# Designing a minibinder against a resolvase HTH domain-containing protein

The target is a resolvase HTH domain-containing protein from a Candidatus Hydrothermarchaeota archaeon.

Target sequence: MHFSKYISKREAEEIAKSKIKKISLTPTAHKQTPDKTIRFLKEKGIEIEVLQRRGRPRKLGKEEITKIMAARQEGLSFYRISKMLNIPKSTIFDYYKRNKHLKINNEEIEEIKVKEAKKLFEKIITNSSNEKIKQLAIEGIRANSQEDIEFILRGIISYIN

Starting binder sequence: SSESESEAILRSVLRRFYRFERGDPELAERAARASREELKELATSFLGSGDFLAFIRALMEVVEQ

The predicted pose of the binder on its target:
Amino acid sequence: MHFSKYISKREAEEIAKSKIKKISLTPTAHKQTPDKTIRFLKEKGIEIEVLQRRGRPRKLGKEEITKIMAARQEGLSFYRISKMLNIPKSTIFDYYKRNKHLKINNEEIEEIKVKEAKKLFEKIITNSSNEKIKQLAIEGIRANSQEDIEFILRGIISYIN
Amino acid sequence: SSESESEAILRSVLRRFYRFERGDPELAERAARASREELKELATSFLGSGDFLAFIRALMEVVEQ
């Protein structure tokens, strides 16, 4: 159970009567909660953790943030970006909100698209039993533009059964 | 005849995208009924669109299986 506002005496008493064994508070909520309320909860055996948000926050590097912003500029939903990067949607939204003035130029967007497509081609080379699809993927590793990637991908799609 | 696993994944991605991202249930239903060849045509249309990155992810999932 997570608190972004101070915990009142009444709320603390309800928590103590409940099955809850662990709570978390933001730093602001912890500072605003009276010391005696915090002591009461601890005396009742309730573990208290101070967190900026629910759960441990994920730290994203510049590369992931750039991918989030580029994908959003390209019109992907937060759900799709979450699936693409394997990052929780709430984390995606939080970083988007923090960086929403960051503009990714078209050249950077193309570089990201080419890089992601090359990851796909590497997986194809490793995993596919279809020699024609593998040959196309090998050619795709050398691609330098979105246009070249699209040409290769059209060929690969034609061989999907 | 039976639908391959890769075809099923591609169909599922297209159906969900049209229904929830584009808000177009008619196009989602067309994807649900699409022939193998129509699915390939629809998938190709994503290559030149804002859905490129999502489409790459869908293909990666197919290849991993």
């Amino acid at each position: 159970m997570h608190f972004s506002k101070y915990i009142s005496k009444r709320e603390a008493e309800e928590i103590a009567k409940s099955k809850i064994k662990k709570i978390s508070l933001t730093p602001t909520a912890h500072k605003q909660t009276p010391d005696k309320t915090i002591r009461f909860l601890k005396e009742k055996g309730i573990e208290i953790e101070v967190l900026q948000r629910r759960g441990r926050p994920r730290k994203l590097g510049k590369e992931e943030i750039t991918k989030i912003m580029a994908a959003r500029q390209e019109g992907l939903s937060f759900y799709r970006i979450s699936k693409m990067l394997n990052i929780p949607k709430s984390t995606i939204f939080d970083y988007y909100k923090r960086n929403k003035h960051l503009k990714i130029n078209n050249e950077e967007i193309e570089e990201i698209k080419v890089k992601e497509a090359k990851k796909l081609f590497e997986k194809i080379i490793t995993n596919s039993s279809n020699e024609k699809i593998k040959q196309l993927a090998i050619e795709g590793i050398r691609a330098n533009s979105q246009e070249d990637i699209e040409f290769i991908l059209r060929g690969i799609i034609s061989y999907i059964n | 005849s039976s639908e391959s696993e890769s075809e099923a994944i591609l169909r599922s991605v297209l159906r969900r995208f049209y229904r929830f991202e584009r808000g177009d249930p008619e196009l989602a239903e067309r994807a649900a009924r699409a022939s193998r060849e129509e699915l390939k045509e629809l998938a190709t249309s994503f290559l030149g669109s804002g859905d490129f990155l999502a489409f790459i992810r869908a293909l990666m999932e197919v290849v991993e299986q």

All structures and binding changes described here are computational predictions, not experimental observations.

## Round 1

The starting binder has no reliably predicted position on the target, so Val63, in its fourth helix, has no known partner. What does Val63Ile do?

Result: The substitution ranks far better and becomes the running best. The model now places the binder, with Ile63 against target Asn127. Isoleucine's extra carbon may improve the fit, and its greater helix propensity may also help.

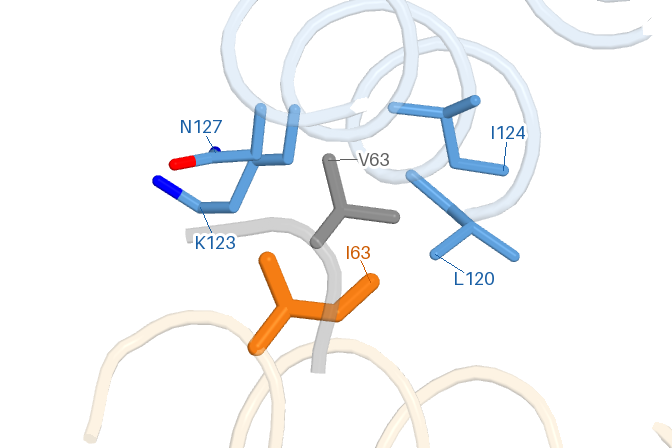
Val63Ile is shown near target Leu120, Lys123, Ile124 and Asn127, with the old side chain gray, the new one orange and target residues blue. Only one of the repeated predictions is pictured each time, with dashes for its possible hydrogen bonds; the description keeps to bonds found in a majority of the models.

## Round 2

Binder Phe20, in helix 1, makes no consistent target contact, while Ile56, in helix 4, rests on target Glu116 and Leu120. How does Phe20Glu + Ile56Val fare?

Result: The pair ranks worse and is dropped. Glu20 grazes target Arg80 and Val56 keeps the same partners, so the contacts do not explain the decline.

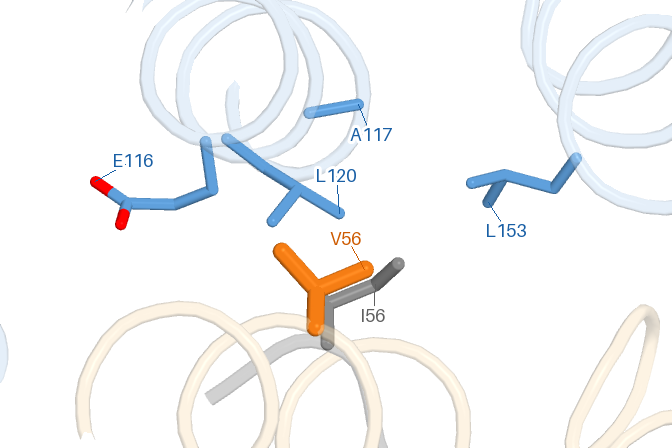
Ile56Val is shown with target Glu116, Ala117, Leu120 and Leu153.

## Round 3

In binder helix 3, Arg36 lies against target Ile160 and Asn161. Lys40 touches target Ile157 and Ile160 and hydrogen-bonds to the backbone of Ser158 and Ile160. What follows from Arg36Tyr + Lys40Asp?

Result: The calculation strongly disfavors this pair, and the binder can no longer be placed with confidence. Short, negative aspartate cannot donate lysine's hydrogen bonds, a plausible cause, although the tyrosine may contribute.

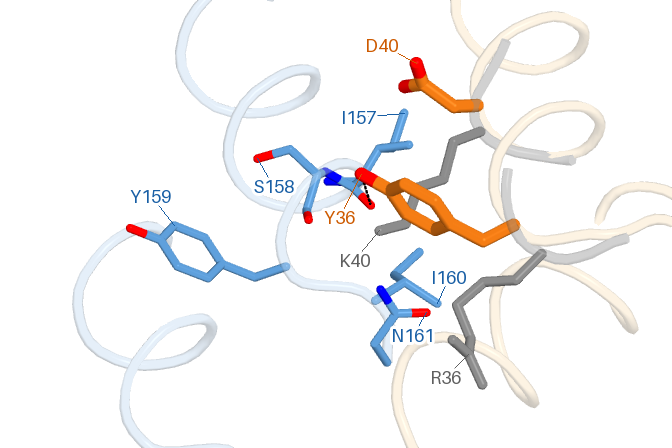
Arg36Tyr + Lys40Asp is shown with target residues Ile157 through Asn161.

## Round 4

Gly50, in a binder loop, just brushes target Glu74. Met60, in helix 4, lies on target Glu116, Lys119 and Leu120. What is the effect of Gly50Ala + Met60Phe?

Result: This design ranks far worse, and its docking is uncertain. A rigid ring may not fit where methionine bends, or the loop may need glycine's backbone freedom.

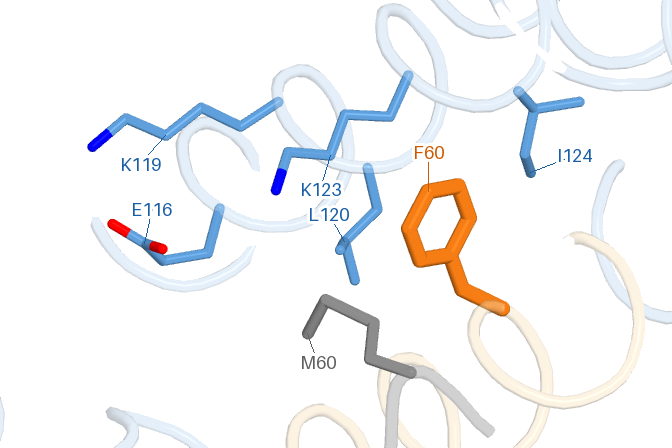
Met60Phe is shown with target Glu116, Lys119, Leu120, Lys123 and Ile124.

## Round 5

In binder helix 4, Phe55 has no stable partner and Leu59 contacts target Leu120. How does Phe55Ile + Leu59Phe compare with the running best?

Result: It ranks worse. Phe59 reaches target Leu120, Leu153 and Ile157, Ile55 skims Leu153, and the binder shifts. Binder Leu10 and Leu47 gain contact with target Ile157, as does Phe52 with target Ala117. However, binder Lys40 loses target Ile157 and its backbone bond to Ser158, and binder Ser4 loses its backbone bond to target Asn161. The added packing apparently does not repay these losses.

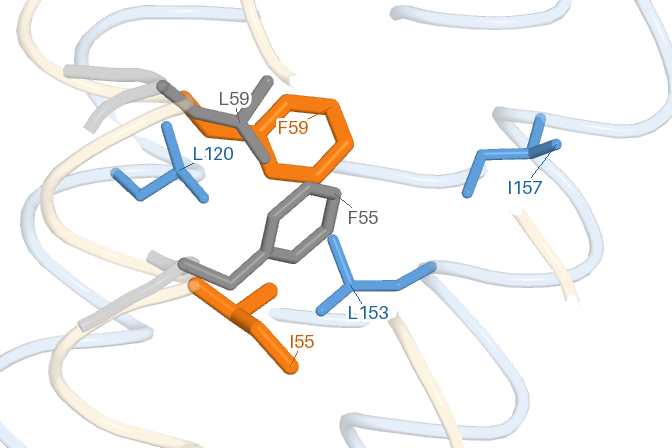
Phe55Ile + Leu59Phe is shown with target Leu120, Leu153 and Ile157.

## Round 6

Binder Glu61, in helix 4, forms a salt bridge with target Arg80, and Ile63 sits against target Asn127. What happens with Glu61Asp + Ile63Gln?

Result: The calculation disfavors the pair by a wide margin. Asp61 keeps the salt bridge, while Gln63 touches target Lys123 and makes a backbone hydrogen bond with Asn127. Given round 1, losing isoleucine's nonpolar fit is a likely cause, though aspartate may also weaken the helix.

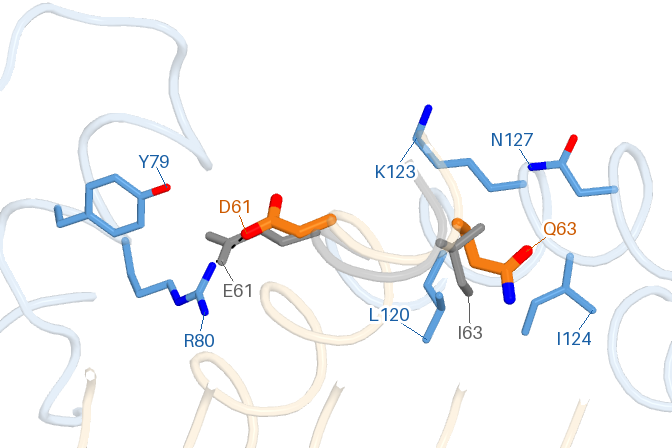
Glu61Asp + Ile63Gln is shown with target Tyr79, Arg80, Lys123 and Asn127.

## Round 7

At the start of binder helix 4, Phe52 contacts target Lys113, Gln146, Ile149, Glu150 and Leu153. Leu53 nestles among target Ala71, Leu76, Lys113 and Glu116. How does Phe52Ala + Leu53Asp rank?

Result: It ranks far worse, with no dependable binding mode. Alanine removes most of a large nonpolar side chain, and aspartate puts a negative charge in a partly hydrophobic site beside target Glu116. Either could be responsible.

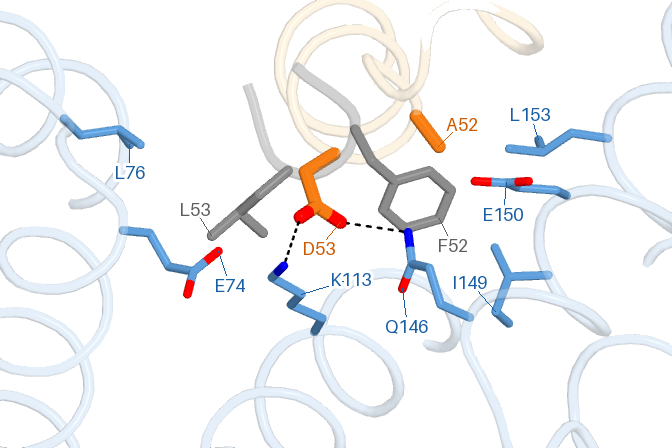
Phe52Ala + Leu53Asp is shown with target Leu76, Lys113, Ile149, Glu150 and Leu153.

## Round 8

Ser4, in the binder's opening loop, hydrogen-bonds to the backbone of target Asn161, and binder Arg36 touches target Ile160 and Asn161. What does Ser4His + Arg36Gln bring?

Result: The pair is heavily disfavored by the calculation. His4 has no lasting contact, while Gln36 leaves target Ile160 but touches Asn161 and bonds to its backbone. That new bond may be a poor replacement for serine's, though neither substitution is tested alone.

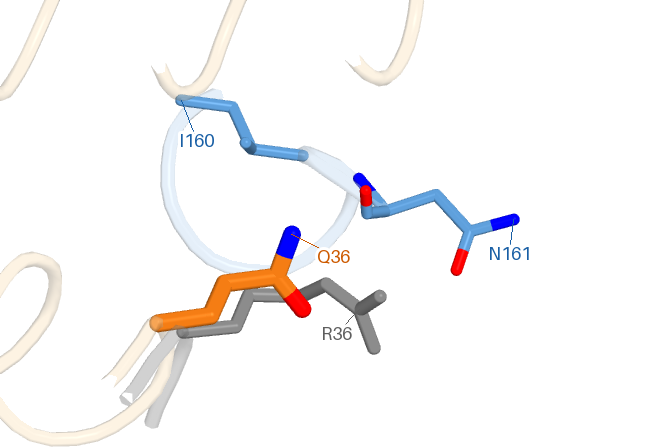
Arg36Gln is shown with target Ile160 and Asn161.

## Round 9

Binder Lys40 holds the stretch from target Ile157 to Ile160. Binder Arg57, in helix 4, lies against target Arg80 and Met84 and forms a salt bridge with Glu116. What comes of Lys40Ser + Arg57Gln?

Result: The design ranks far worse and has no trustworthy placement. Serine is probably too short to reproduce lysine's packing and backbone bonds, which fits round 3, but the change at position 57 could share the blame.

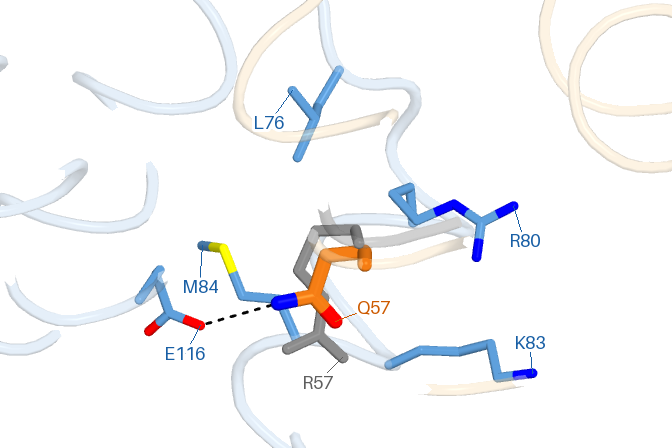
Arg57Gln is shown with target Leu76, Arg80, Lys83, Met84 and Glu116.

## Round 10

Binder Phe52 covers the target patch around Ile149, and binder Arg57 pairs with target Glu116 while touching Arg80 and Met84. How does Phe52Leu + Arg57Met fare?

Result: The calculation favors it, making it the running best. Leu52 retains target Gln146, Ile149 and Glu150, and Met57 rests on target Met84 and Glu116 without a salt bridge. Elsewhere, binder Glu21 bonds to target Ser77, Ala43 meets target Ile157, and Phe55 settles on target Leu153. The slimmer side chains may let the binder seat more closely, but their separate effects are unknown.

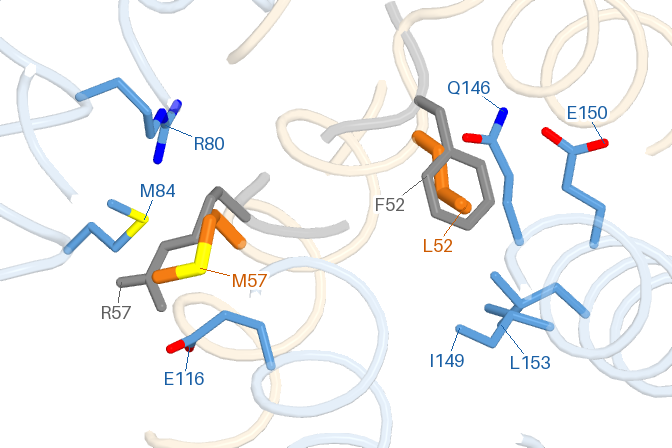
Phe52Leu + Arg57Met is shown with target Arg80, Met84, Glu116, Gln146, Ile149 and Glu150.

## Round 11

Binder Ser6, in helix 1, touches target Ile160, while Thr44, in helix 3, only grazes target Arg154 and Ile157. What does Ser6Asp + Thr44Arg do?

Result: This pair ranks better and is carried forward as the running best. Asp6 hydrogen-bonds to target Ser128 and contacts Ile133 and Ile160, while Arg44 lies along target Ile157. Fuller packing at either position could account for the gain.

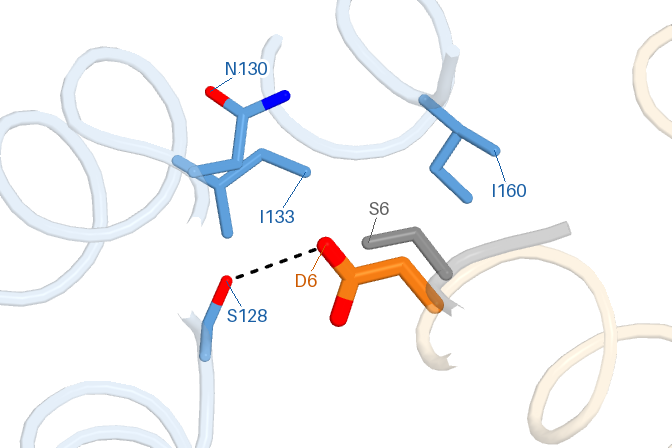
Ser6Asp is shown with target Ser128, Asn130, Ile133 and Ile160.

## Round 12

Binder Phe20 still lacks a regular partner, and Glu64, at the end of helix 4, touches target Lys123 and forms a salt bridge with it. What is the effect of Phe20Glu + Glu64Asp?

Result: The ranking is essentially unchanged, so the running best stands. Glu20 also finds no regular partner, and Asp64 keeps both interactions. Flexible lysine can presumably reach either acid.

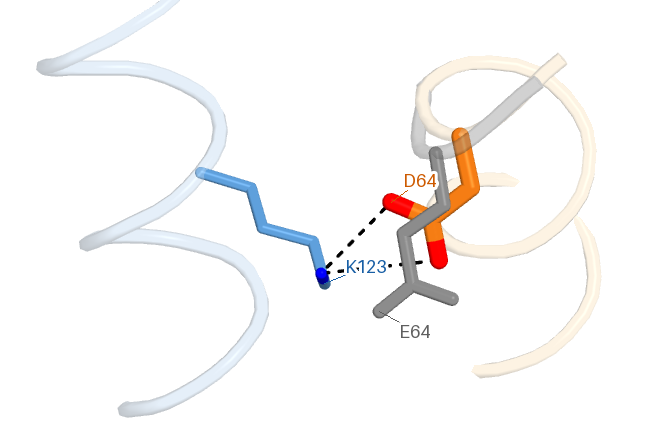
Glu64Asp is shown with target Lys123.

## Round 13

Binder Phe55 now rests on target Leu153 and Ile157. How does Phe55Leu compare?

Result: It ranks far worse, and Leu55 makes no sustained target contact. This lone substitution suggests that the ring's reach matters, since leucine is also hydrophobic. Isoleucine likewise made little contact in round 5.

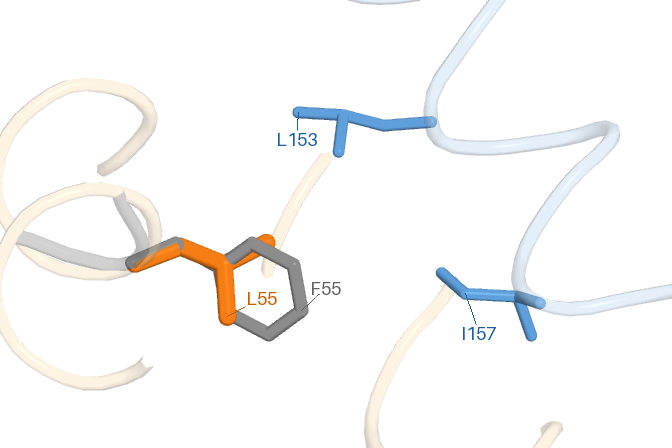
Phe55Leu is shown with target Leu153 and Ile157.

## Round 14

Binder Ile56 sits against target Glu116, Ala117 and Leu120. What happens with Ile56Val alone?

Result: The design ranks about the same and is not adopted. Valine keeps these partners, so the smaller side chain seems sufficient in this design. Binder Asp6 loses its hydrogen bond to target Ser128, suggesting that this bond contributes little.

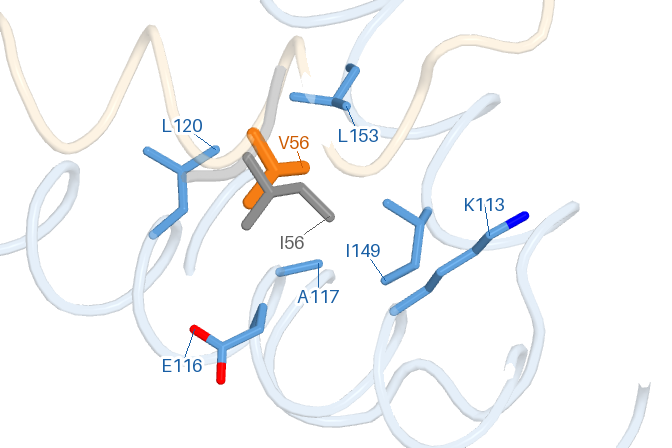
Ile56Val is shown with target Glu116, Ala117, Leu120, Ile149 and Leu153.

## Round 15

Binder Arg36 now touches only target Asn161, and binder Glu64 pairs with target Lys123. What follows from Arg36Leu + Glu64Asp?

Result: The calculation shows no real preference, and the running best stays. Leu36 contacts target Ile160 and Asn161, and Asp64 preserves the salt bridge. Position 36 apparently needs no charge, which points toward Lys40 and Ser4 in rounds 3 and 8 without clearing tyrosine or glutamine.

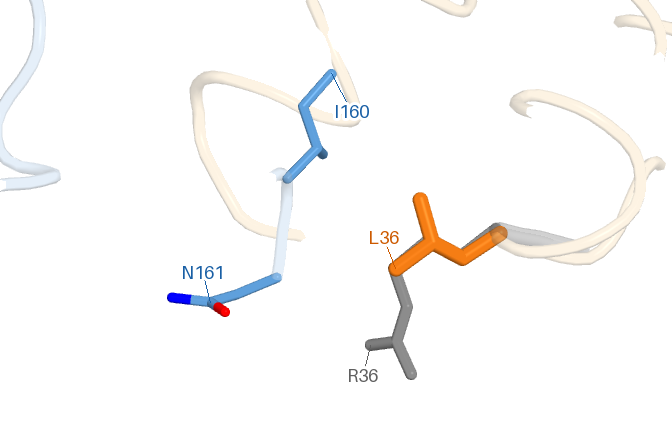
Arg36Leu is shown with target Ile160 and Asn161.

## Round 16

Binder Arg44 lies on target Ile157, and binder Met57 on target Met84 and Glu116. How does Arg44Ile + Met57Arg rank?

Result: It comes out roughly level and is not kept. Ile44 touches target Arg154 and Ile157, while Arg57 regains target Arg80 and the salt bridge to Glu116. Both positions seem to accept charged or nonpolar side chains that can pack, although opposing effects could be cancelling.

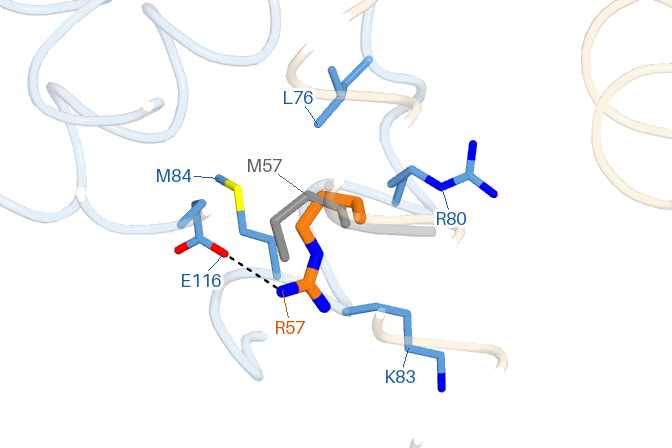
Met57Arg is shown with target Leu76, Arg80, Lys83, Met84 and Glu116.

## Round 17

Binder Gly48, in helix 3, lightly touches target Arg154, and binder Leu53 contacts target Ala71, Leu76, Lys113 and Glu116. What does Gly48Gln + Leu53Asp do?

Result: The calculation strongly disfavors the pair and cannot settle on a placement. As in round 7, burying aspartate at position 53 is the likely problem, though Gln48 could also crowd the target.

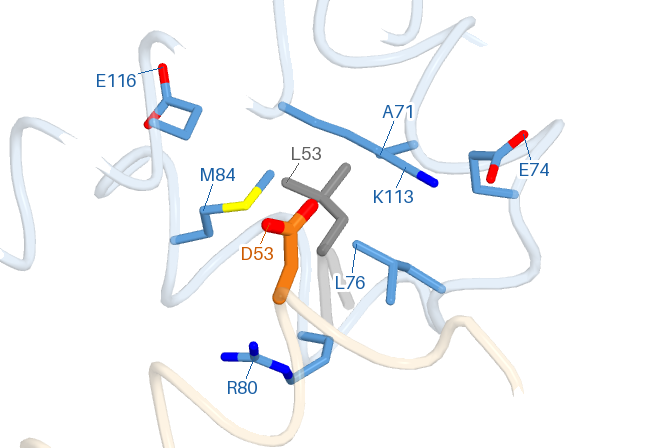
Leu53Asp is shown with target Ala71, Glu74, Leu76, Lys113 and Glu116.

## The overall best design

The design from round 11 is the overall best, carrying Ser6Asp + Thr44Arg + Phe52Leu + Arg57Met + Val63Ile. It ranks far better than the start and has a confidently predicted interface.

Final binder sequence: SSESEDEAILRSVLRRFYRFERGDPELAERAARASREELKELARSFLGSGDLLAFIMALMEVIEQ

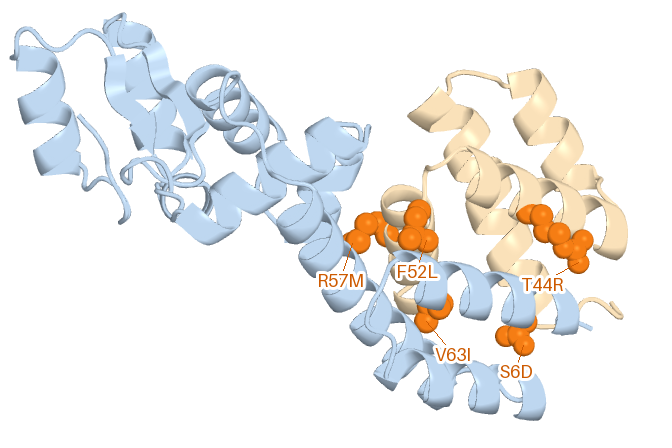
The final complex is shown with the target pale blue, the binder pale orange and the side chains that differ from the start as orange spheres.

## What this target wants from a binder

The predictions favor a largely nonpolar face on binder helix 4. The clearest evidence, from single substitutions, supports isoleucine at position 63, against target Asn127, and phenylalanine at 55, over target Leu153 and Ile157. Paired substitutions support leucine at 52 near target Ile149, leucine at 53 near target Leu76, and Leu59 and Met60 on target Leu120.

The modelled interface also grips the target's C-terminal end, where long Lys40 and small Ser4 of the binder hydrogen-bond to the backbone and Asp6 lies against target Ile133 and Ile160. Binder acids complement target bases, with Glu21 and Glu61 meeting Arg80, and Glu64 meeting Lys123.

There appears to be latitude at binder positions 36 (arginine or leucine), 44 (arginine or isoleucine), 57 (methionine or arginine) and 64 (either acid), and in the final design at 20 and 56. The predictions argue against shrinking Phe55 and, less directly, against aspartate at 53, a short side chain at 40, glutamine at 63, or aromatic rings at 4, 59 or 60.